Interviewer: What surface does this nanobody cover on its target, an SCP2 domain-containing protein from Vagococcus?

Designer: A stretch of helices and loops where aromatic and aliphatic side chains lie among acidic ones. Every structure and outcome here is a computed prediction, untested by experiment.

Interviewer: The target sequence is: MLEERRKAEMISHELLRYFFTQRTKGIQMSIVFEDNQFVVTVQGEMANSPQDLEDFTWLLSVERDPDLDEYAEGLVGTHHEAEDFALLGIMTDKAEVDFTEGKLTVKLYRAFLFQK

The starting nanobody is: QVQLQESGGGLVQPGGSLRLSCAASGLISRYNIMSWYRQAPGKERELVATTYSTSGDTQYADSVKGRFTISRDNAKNTVSLQMNSLKPEDTAVYYCNLLALRRTGANLYWGQGTQVTVSS

Computed backbone of the complex, before any changes:
Amino acid sequence: MLEERRKAEMISHELLRYFFTQRTKGIQMSIVFEDNQFVVTVQGEMANSPQDLEDFTWLLSVERDPDLDEYAEGLVGTHHEAEDFALLGIMTDKAEVDFTEGKLTVKLYRAFLFQK
Amino acid sequence: QVQLQESGGGLVQPGGSLRLSCAASGLISRYNIMSWYRQAPGKERELVATTYSTSGDTQYADSVKGRFTISRDNAKNTVSLQMNSLKPEDTAVYYCNLLALRRTGANLYWGQGTQVTVSS
Repeated sequence: MLEERRKAEMISHELLRYFFTQRTKGIQMSIVFEDNQFVVTVQGEMANSPQDLEDFTWLLSVERDPDLDEYAEGLVGTHHEAEDFALLGIMTDKAEVDFTEGKLTVKLYRAFLFQK
Repeated sequence: QVQLQESGGGLVQPGGSLRLSCAASGLISRYNIMSWYRQAPGKERELVATTYSTSGDTQYADSVKGRFTISRDNAKNTVSLQMNSLKPEDTAVYYCNLLALRRTGANLYWGQGTQVTVSS
């Protein structure tokens, strides 16, 4: 569980950095730990949909691979490149991205697995 | 299937230079990360330098900043590491690394490594 809390902190930190690049005001964030997963939600208001939203969404949808967790952790956050979001995809089971009425909402889901 | 071929290792005197090269063959995704790692005897493998396919931006370990330069040729899927002002502490096996990013999953590839020895 401590390891999963550290993952949640790191994932939320990288997701917040995306929102900061969009010049948002008023960021709302929640991290919810459920029985079998955690969910990170970040929401922010902005005048226009981000120009890179389609690429961002694609990168977050890269399929999770638990064997790459430590590799991804070693690289994520070292710079602000598009591939950083694919590293988040590798560490998460599902991403939901929605831009509606000037509000961007991103949800990332990570299921707990057997620890080794 | 991707294969990585490293070249350019060898023995060099302190203060000298070497240029490592790594060619990737096979299908390479549009989004990928190419890196150099190194491992000295008895130590953990460490990241040396990274470059990204989309921007060409680079990052370096603090221990090599200002001395090493990573570059990539996306048309040839080749990454190089120019190593200047080499020190005995740079002695290690250097590994080329590729993370190919596809929606269906990421694939991680390692080269077999090339020895760099800095000794007088």

Numbering is sequential along each chain, without an antibody scheme. Each candidate is compared with the reference, the best design so far. What does the nanobody substitution p.Thr104Pro do?

Designer: Thr104, in CDR3, grazes target Glu63. The change is predicted to be tolerated, without a gain, so the reference stays. Proline takes over a backbone hydrogen bond to Glu63 from nanobody Arg103, apparently an even trade.

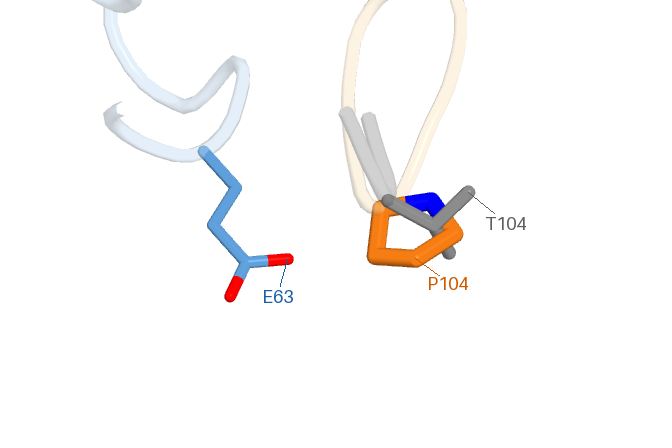
p.Thr104Pro beside target Glu63, with the old side chain gray, the new one orange and target residues blue. Each close-up shows one of several predicted models, with close polar atoms joined by dashes; the text counts only contacts that most of the models share.

Interviewer: And p.Tyr31Thr/p.Leu99Gly?

Designer: Tyr31 in CDR1 rests against target Trp58, Leu59 and Glu83, and Leu99 in CDR3 against target Tyr71. Predicted affinity falls sharply, and no reliable binding arrangement emerges. Shrinking both probably removes too much buried surface, though their shares are unknown.

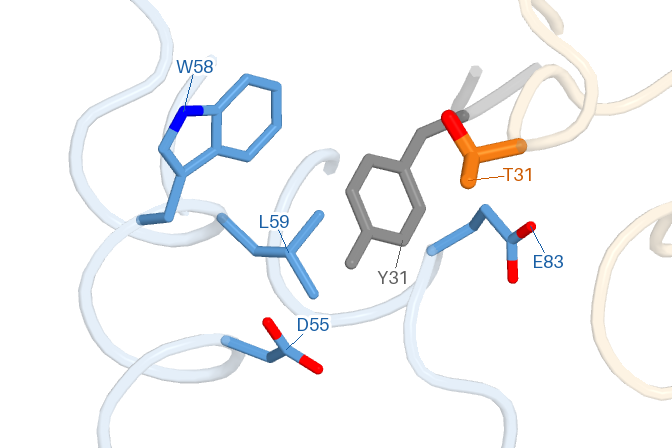
p.Tyr31Thr, overlaid on the reference pose, near target Trp58, Leu59 and Glu83.

Interviewer: What about p.Leu101Phe/p.Leu108Ile in CDR3?

Designer: Leu101 contacts target Glu83 and Ala86, while Leu108 contacts target Leu68 and Tyr71. Predicted affinity is essentially unchanged, and neither is kept. Phenylalanine also reaches target Leu87 and Ile90, but isoleucine loses Leu68, so the effects may cancel.

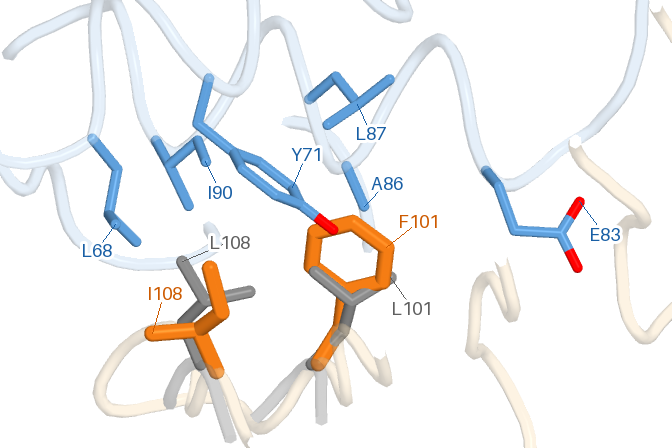
p.Leu101Phe/p.Leu108Ile among target Leu68, Tyr71, Ala86, Leu87 and Ile90.

Interviewer: And p.Thr54Ser in CDR2?

Designer: Thr54 lies against target Glu83 and hydrogen-bonds to it through side chain and backbone. The candidate is predicted to bind more tightly and becomes the reference. Serine keeps those bonds and adds one to target Glu81, perhaps because its hydroxyl turns more freely without the methyl.

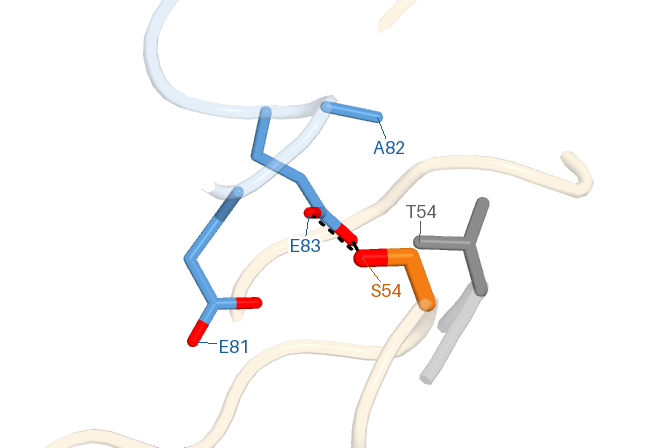
p.Thr54Ser near target Glu81 and Glu83.

Interviewer: What happens nearby with p.Tyr52Phe?

Designer: Tyr52 hydrogen-bonds to the backbone of target Leu75 and touches target Glu81 and Glu83. Predicted affinity holds steady, as does the reference. Phenylalanine meets both glutamates and target His79, suggesting the hydroxyl is dispensable.

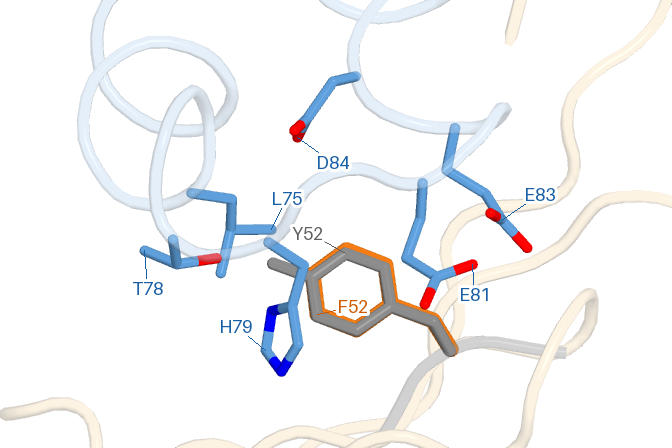
p.Tyr52Phe with target Leu75, His79, Glu81 and Glu83.

Interviewer: And p.Ser29Pro/p.Asp57Ser?

Designer: Ser29 in CDR1 has no lasting target contact, while Asp57 in CDR2 sits against the like-charged target Glu81. The pair is expected to enhance affinity and is carried forward. Neither new residue makes steady contact. Relieved repulsion is plausible, but proline may also help by stiffening CDR1.

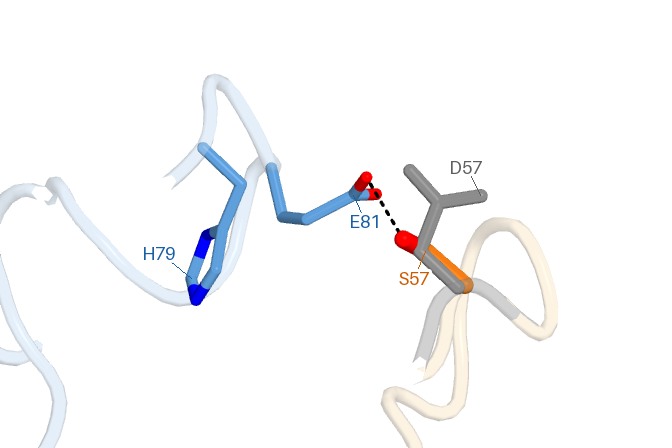
p.Asp57Ser near target His79 and Glu81.

Interviewer: How about p.Asn32Leu/p.Ala106Val?

Designer: Asn32 in CDR1 makes no steady contact, and Ala106 in CDR3 brushes target Val62, Asp65, Leu68 and Ile90. Predicted affinity is lower, so both are dropped. Leucine skims target Glu83 and valine presses on Val62 and Ile90, while nanobody Asn97 loses target Tyr71. Added bulk may displace CDR3, though either substitution could be responsible.

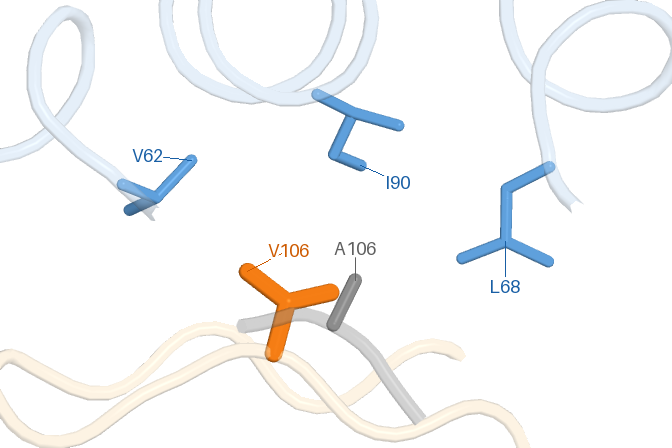
p.Ala106Val among target Val62, Leu68 and Ile90.

Interviewer: And p.Tyr52Trp/p.Asn97Thr?

Designer: In this reference, Tyr52 touches and hydrogen-bonds to target His79, and Asn97 in CDR3 does the same with target Tyr71. The candidate is predicted to bind more weakly and is set aside. Tryptophan spreads over target Leu75, His79, Glu81 and Glu83, but the shorter threonine loses Tyr71. That loss may outweigh the extra contact, or the larger ring may fit poorly.

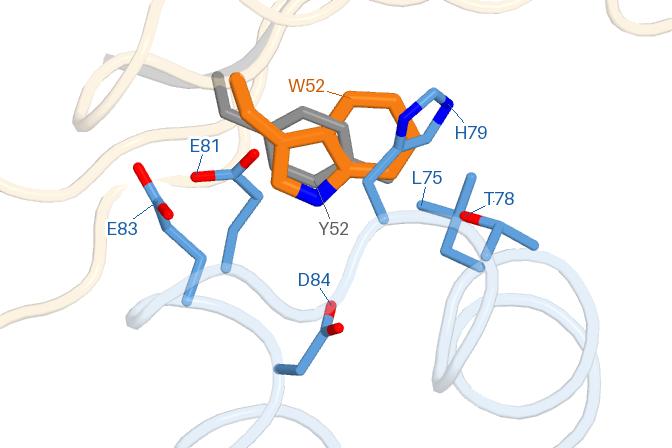
p.Tyr52Trp with target Leu75, His79, Glu81 and Glu83.

Interviewer: What of p.Leu99Ile?

Designer: Leu99 leans on target Tyr71. Predicted affinity falls, so leucine stays. Isoleucine still meets Tyr71, but nanobody Ile33 loses target Leu75 and nanobody Gln59 loses its hydrogen bond to target Thr78. Branching nearer the backbone may disturb the surrounding fit.

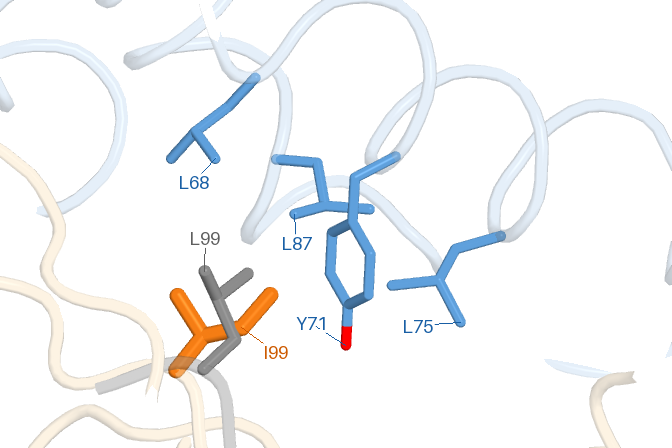
p.Leu99Ile near target Tyr71 and Leu75.

Interviewer: And p.Arg103Val/p.Thr104His?

Designer: Arg103 in CDR3 lies along target Trp58 and makes a backbone hydrogen bond with target Glu63, which Thr104 grazes. The pair is expected to reduce affinity and is discarded. Those contacts survive, so they explain little, although nanobody Gln59 again loses its bond to target Thr78. Removing positive charge near an acidic surface may matter.

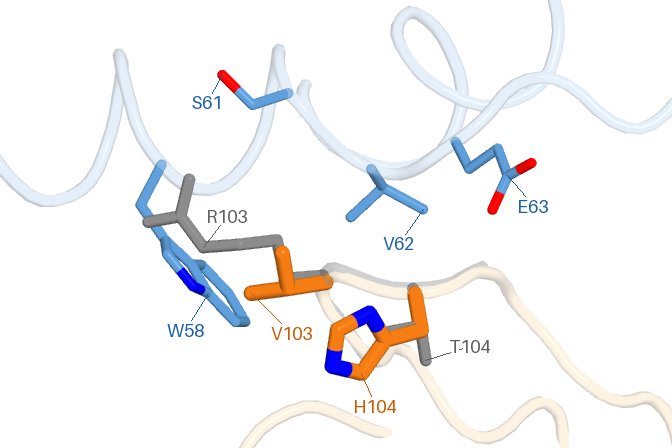
p.Arg103Val/p.Thr104His near target Trp58 and Glu63.

Interviewer: What about p.Tyr31Ile/p.Tyr52Phe?

Designer: Tyr31 covers target Trp58 and Leu59, and Tyr52 bonds to target His79. Predicted affinity is far lower, and the reference stands. Both replacements keep those neighbours and touch target Glu83, but the His79 hydrogen bond goes and nanobody Asn97 loses target Tyr71. Phe52 alone is neutral in an earlier background, so I suspect the missing ring at 31.

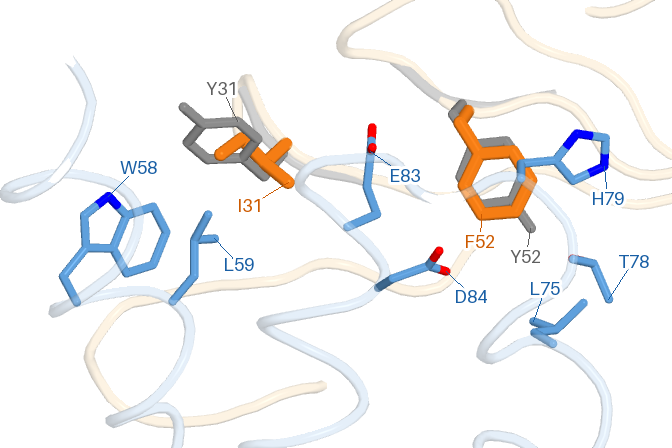
p.Tyr31Ile/p.Tyr52Phe with target Trp58, Leu59, His79 and Glu83.

Interviewer: And p.Leu108Tyr?

Designer: Leu108 nestles against target Leu68 and Tyr71. The substitution is predicted to be severely damaging and is rejected. Tyrosine keeps both partners, while nanobody Thr50 loses target Leu75. The contacts hardly explain so large a drop, but a bulky ring with a polar tip may suit this hydrophobic spot poorly.

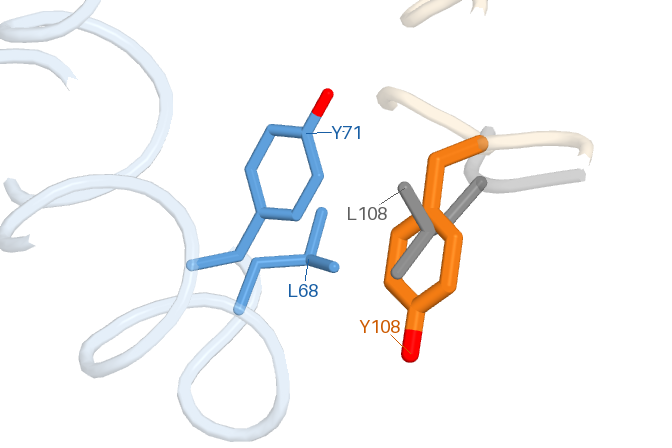
p.Leu108Tyr against target Leu68 and Tyr71.

Interviewer: What does p.Ala106Leu do?

Designer: Ala106 only lightly touches its neighbours, including target Val62 and Ile90. Predicted affinity falls steeply, so alanine remains. Leucine meets both more firmly, but nanobody Tyr31 loses target Leu59, and nanobody Arg103 loses its backbone bond to target Glu63. As with valine, extra bulk seems to wedge the surfaces apart.

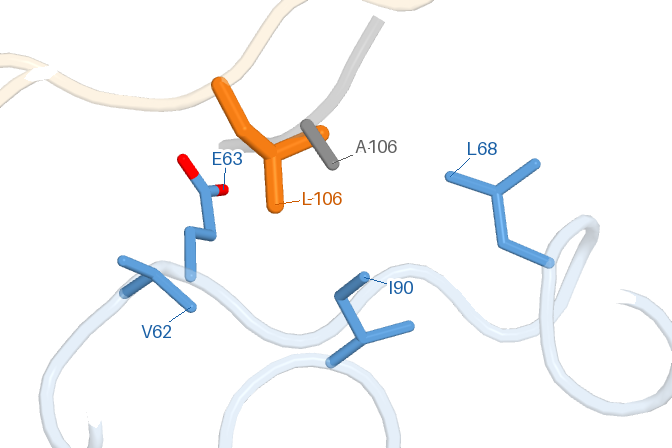
p.Ala106Leu among target Val62, Glu63, Leu68 and Ile90.

Interviewer: And p.Ala100Leu?

Designer: Ala100 in CDR3 has no steady target contact. Predicted affinity rises, making this the reference. Leucine makes none either, so the contacts offer no explanation. It might support the loop's shape from within the nanobody.

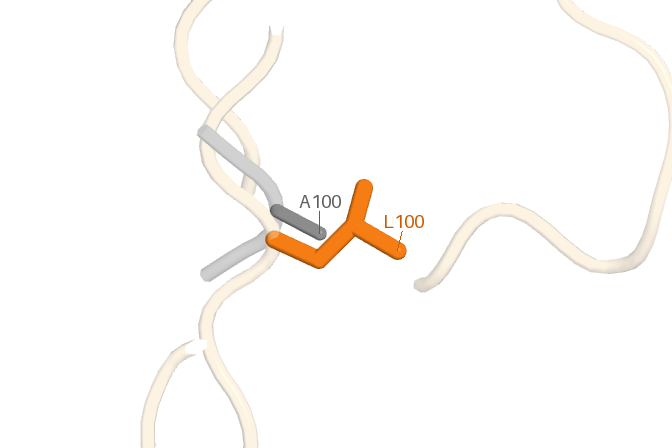
p.Ala100Leu, with no target residue close enough to draw.

Interviewer: How does p.Ser35Asn/p.Arg103Leu fare?

Designer: Ser35 in CDR1 skims target Tyr71 and Leu75. Arg103 contacts target Trp58 and hydrogen-bonds to target Ser61 and Glu63. The candidate is predicted to bind much more weakly and is abandoned. Asparagine gains a hydrogen bond to Tyr71, but leucine keeps only Trp58. Losing arginine's bonds and charge could be costly, as could crowding at 35.

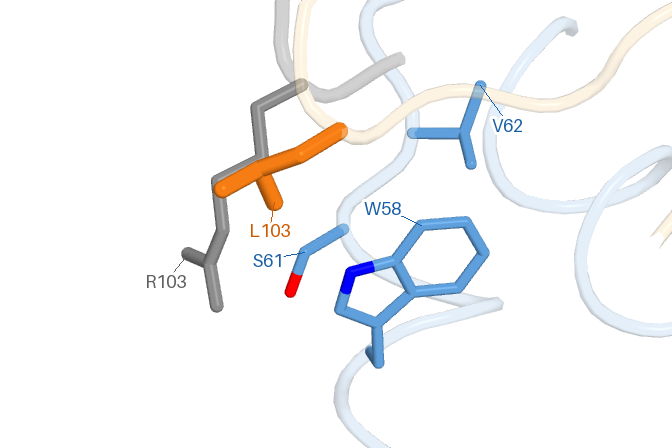
p.Arg103Leu near target Trp58, Ser61 and Val62.

Interviewer: And p.Tyr52Pro/p.Leu101Ile?

Designer: By now Tyr52 contacts target Ala82 and Asp84, and Leu101 contacts target Val62. The pair is predicted to be advantageous and becomes the reference. The nanobody shifts, placing proline against target His79, Glu81 and Glu83, and isoleucine against target Trp58, Glu83 and Ala86. CDR2 gives up hydrogen bonds to Asp84 while CDR1 gains contact with Glu83. The new seating may be snugger, but neither substitution can take sole credit.

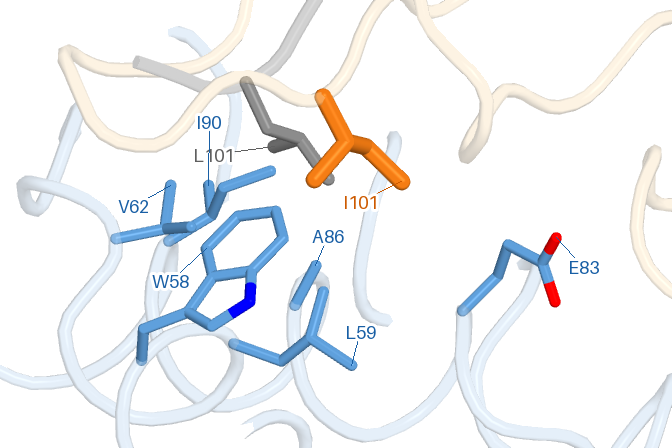
p.Leu101Ile among target Trp58, Val62, Glu83 and Ala86.

Interviewer: What about p.Thr51Val?

Designer: Thr51 in CDR2 just reaches target His79. Predicted affinity is about the same, and threonine stays. The similarly shaped valine touches just as lightly, so the hydroxyl probably contributes little.

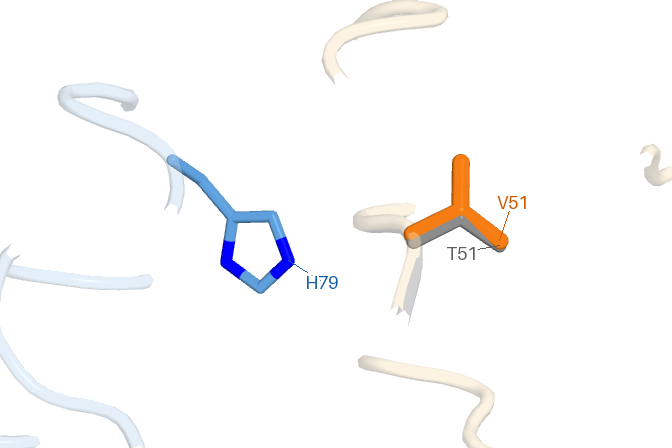
p.Thr51Val beside target His79.

Interviewer: And p.Arg30Ser/p.Ser54Thr?

Designer: Arg30 in CDR1 forms a salt bridge with target Asp55, and Ser54 hydrogen-bonds to target Glu83. The pair is predicted to be tolerated, but is not adopted. The bridge disappears, while threonine keeps the bonds and adds contact with Glu83. The effects may offset each other, or both may be minor in this pose.

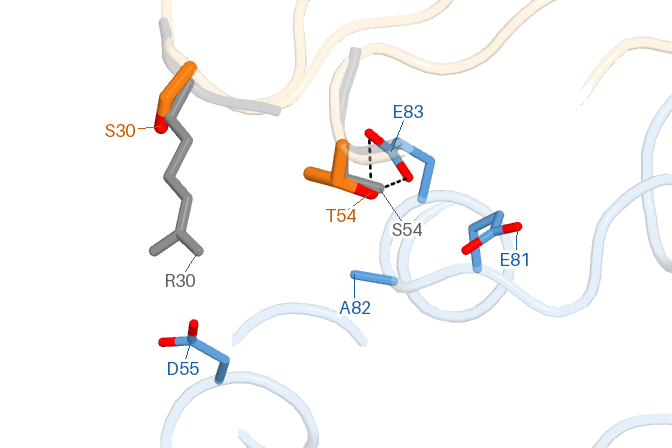
p.Arg30Ser/p.Ser54Thr near target Asp55 and Glu83.

Interviewer: Which design comes out best overall?

Designer: The one carrying p.Ser29Pro/p.Tyr52Pro/p.Thr54Ser/p.Asp57Ser/p.Ala100Leu/p.Leu101Ile. Its predicted affinity is far higher than the starting nanobody's, and its interface is modelled with confidence.

Its sequence is: QVQLQESGGGLVQPGGSLRLSCAASGLIPRYNIMSWYRQAPGKERELVATTPSSSGSTQYADSVKGRFTISRDNAKNTVSLQMNSLKPEDTAVYYCNLLLIRRTGANLYWGQGTQVTVSS

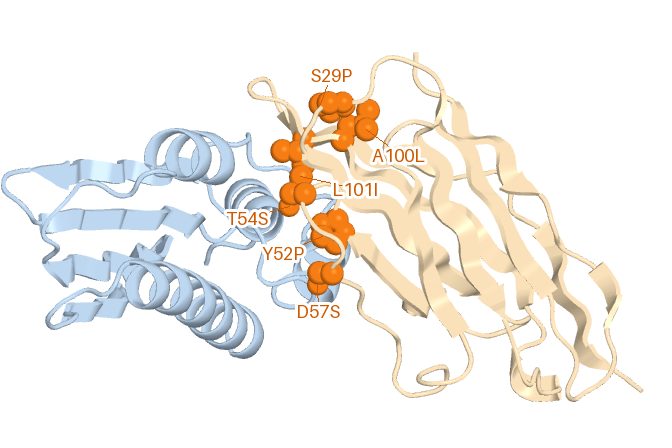
The final complex, with the target pale blue, the nanobody pale orange and side chains that differ from the start as orange spheres.

Interviewer: So what does this target want from a binder?

Designer: The predictions favor nanobody Tyr31 over target Trp58 and Leu59, and nanobody Asn97, Leu99 and Leu108 around target Tyr71. Near target Glu81 and Glu83, they favor small hydrogen-bond donors at nanobody positions 53 to 55 and an uncharged residue at 57. Nanobody Arg103 suits target Trp58 and, in the final model, forms a salt bridge with target Glu54. Pro52 with Ile101 is favored as a pair, and Leu100 helps without steady target contact.

They disfavor enlarging nanobody Ala106, putting tyrosine at 108 or isoleucine at 99, and combinations that remove Tyr31 or Arg103. Extra contact at one position is a poor guide when it disturbs the fit elsewhere.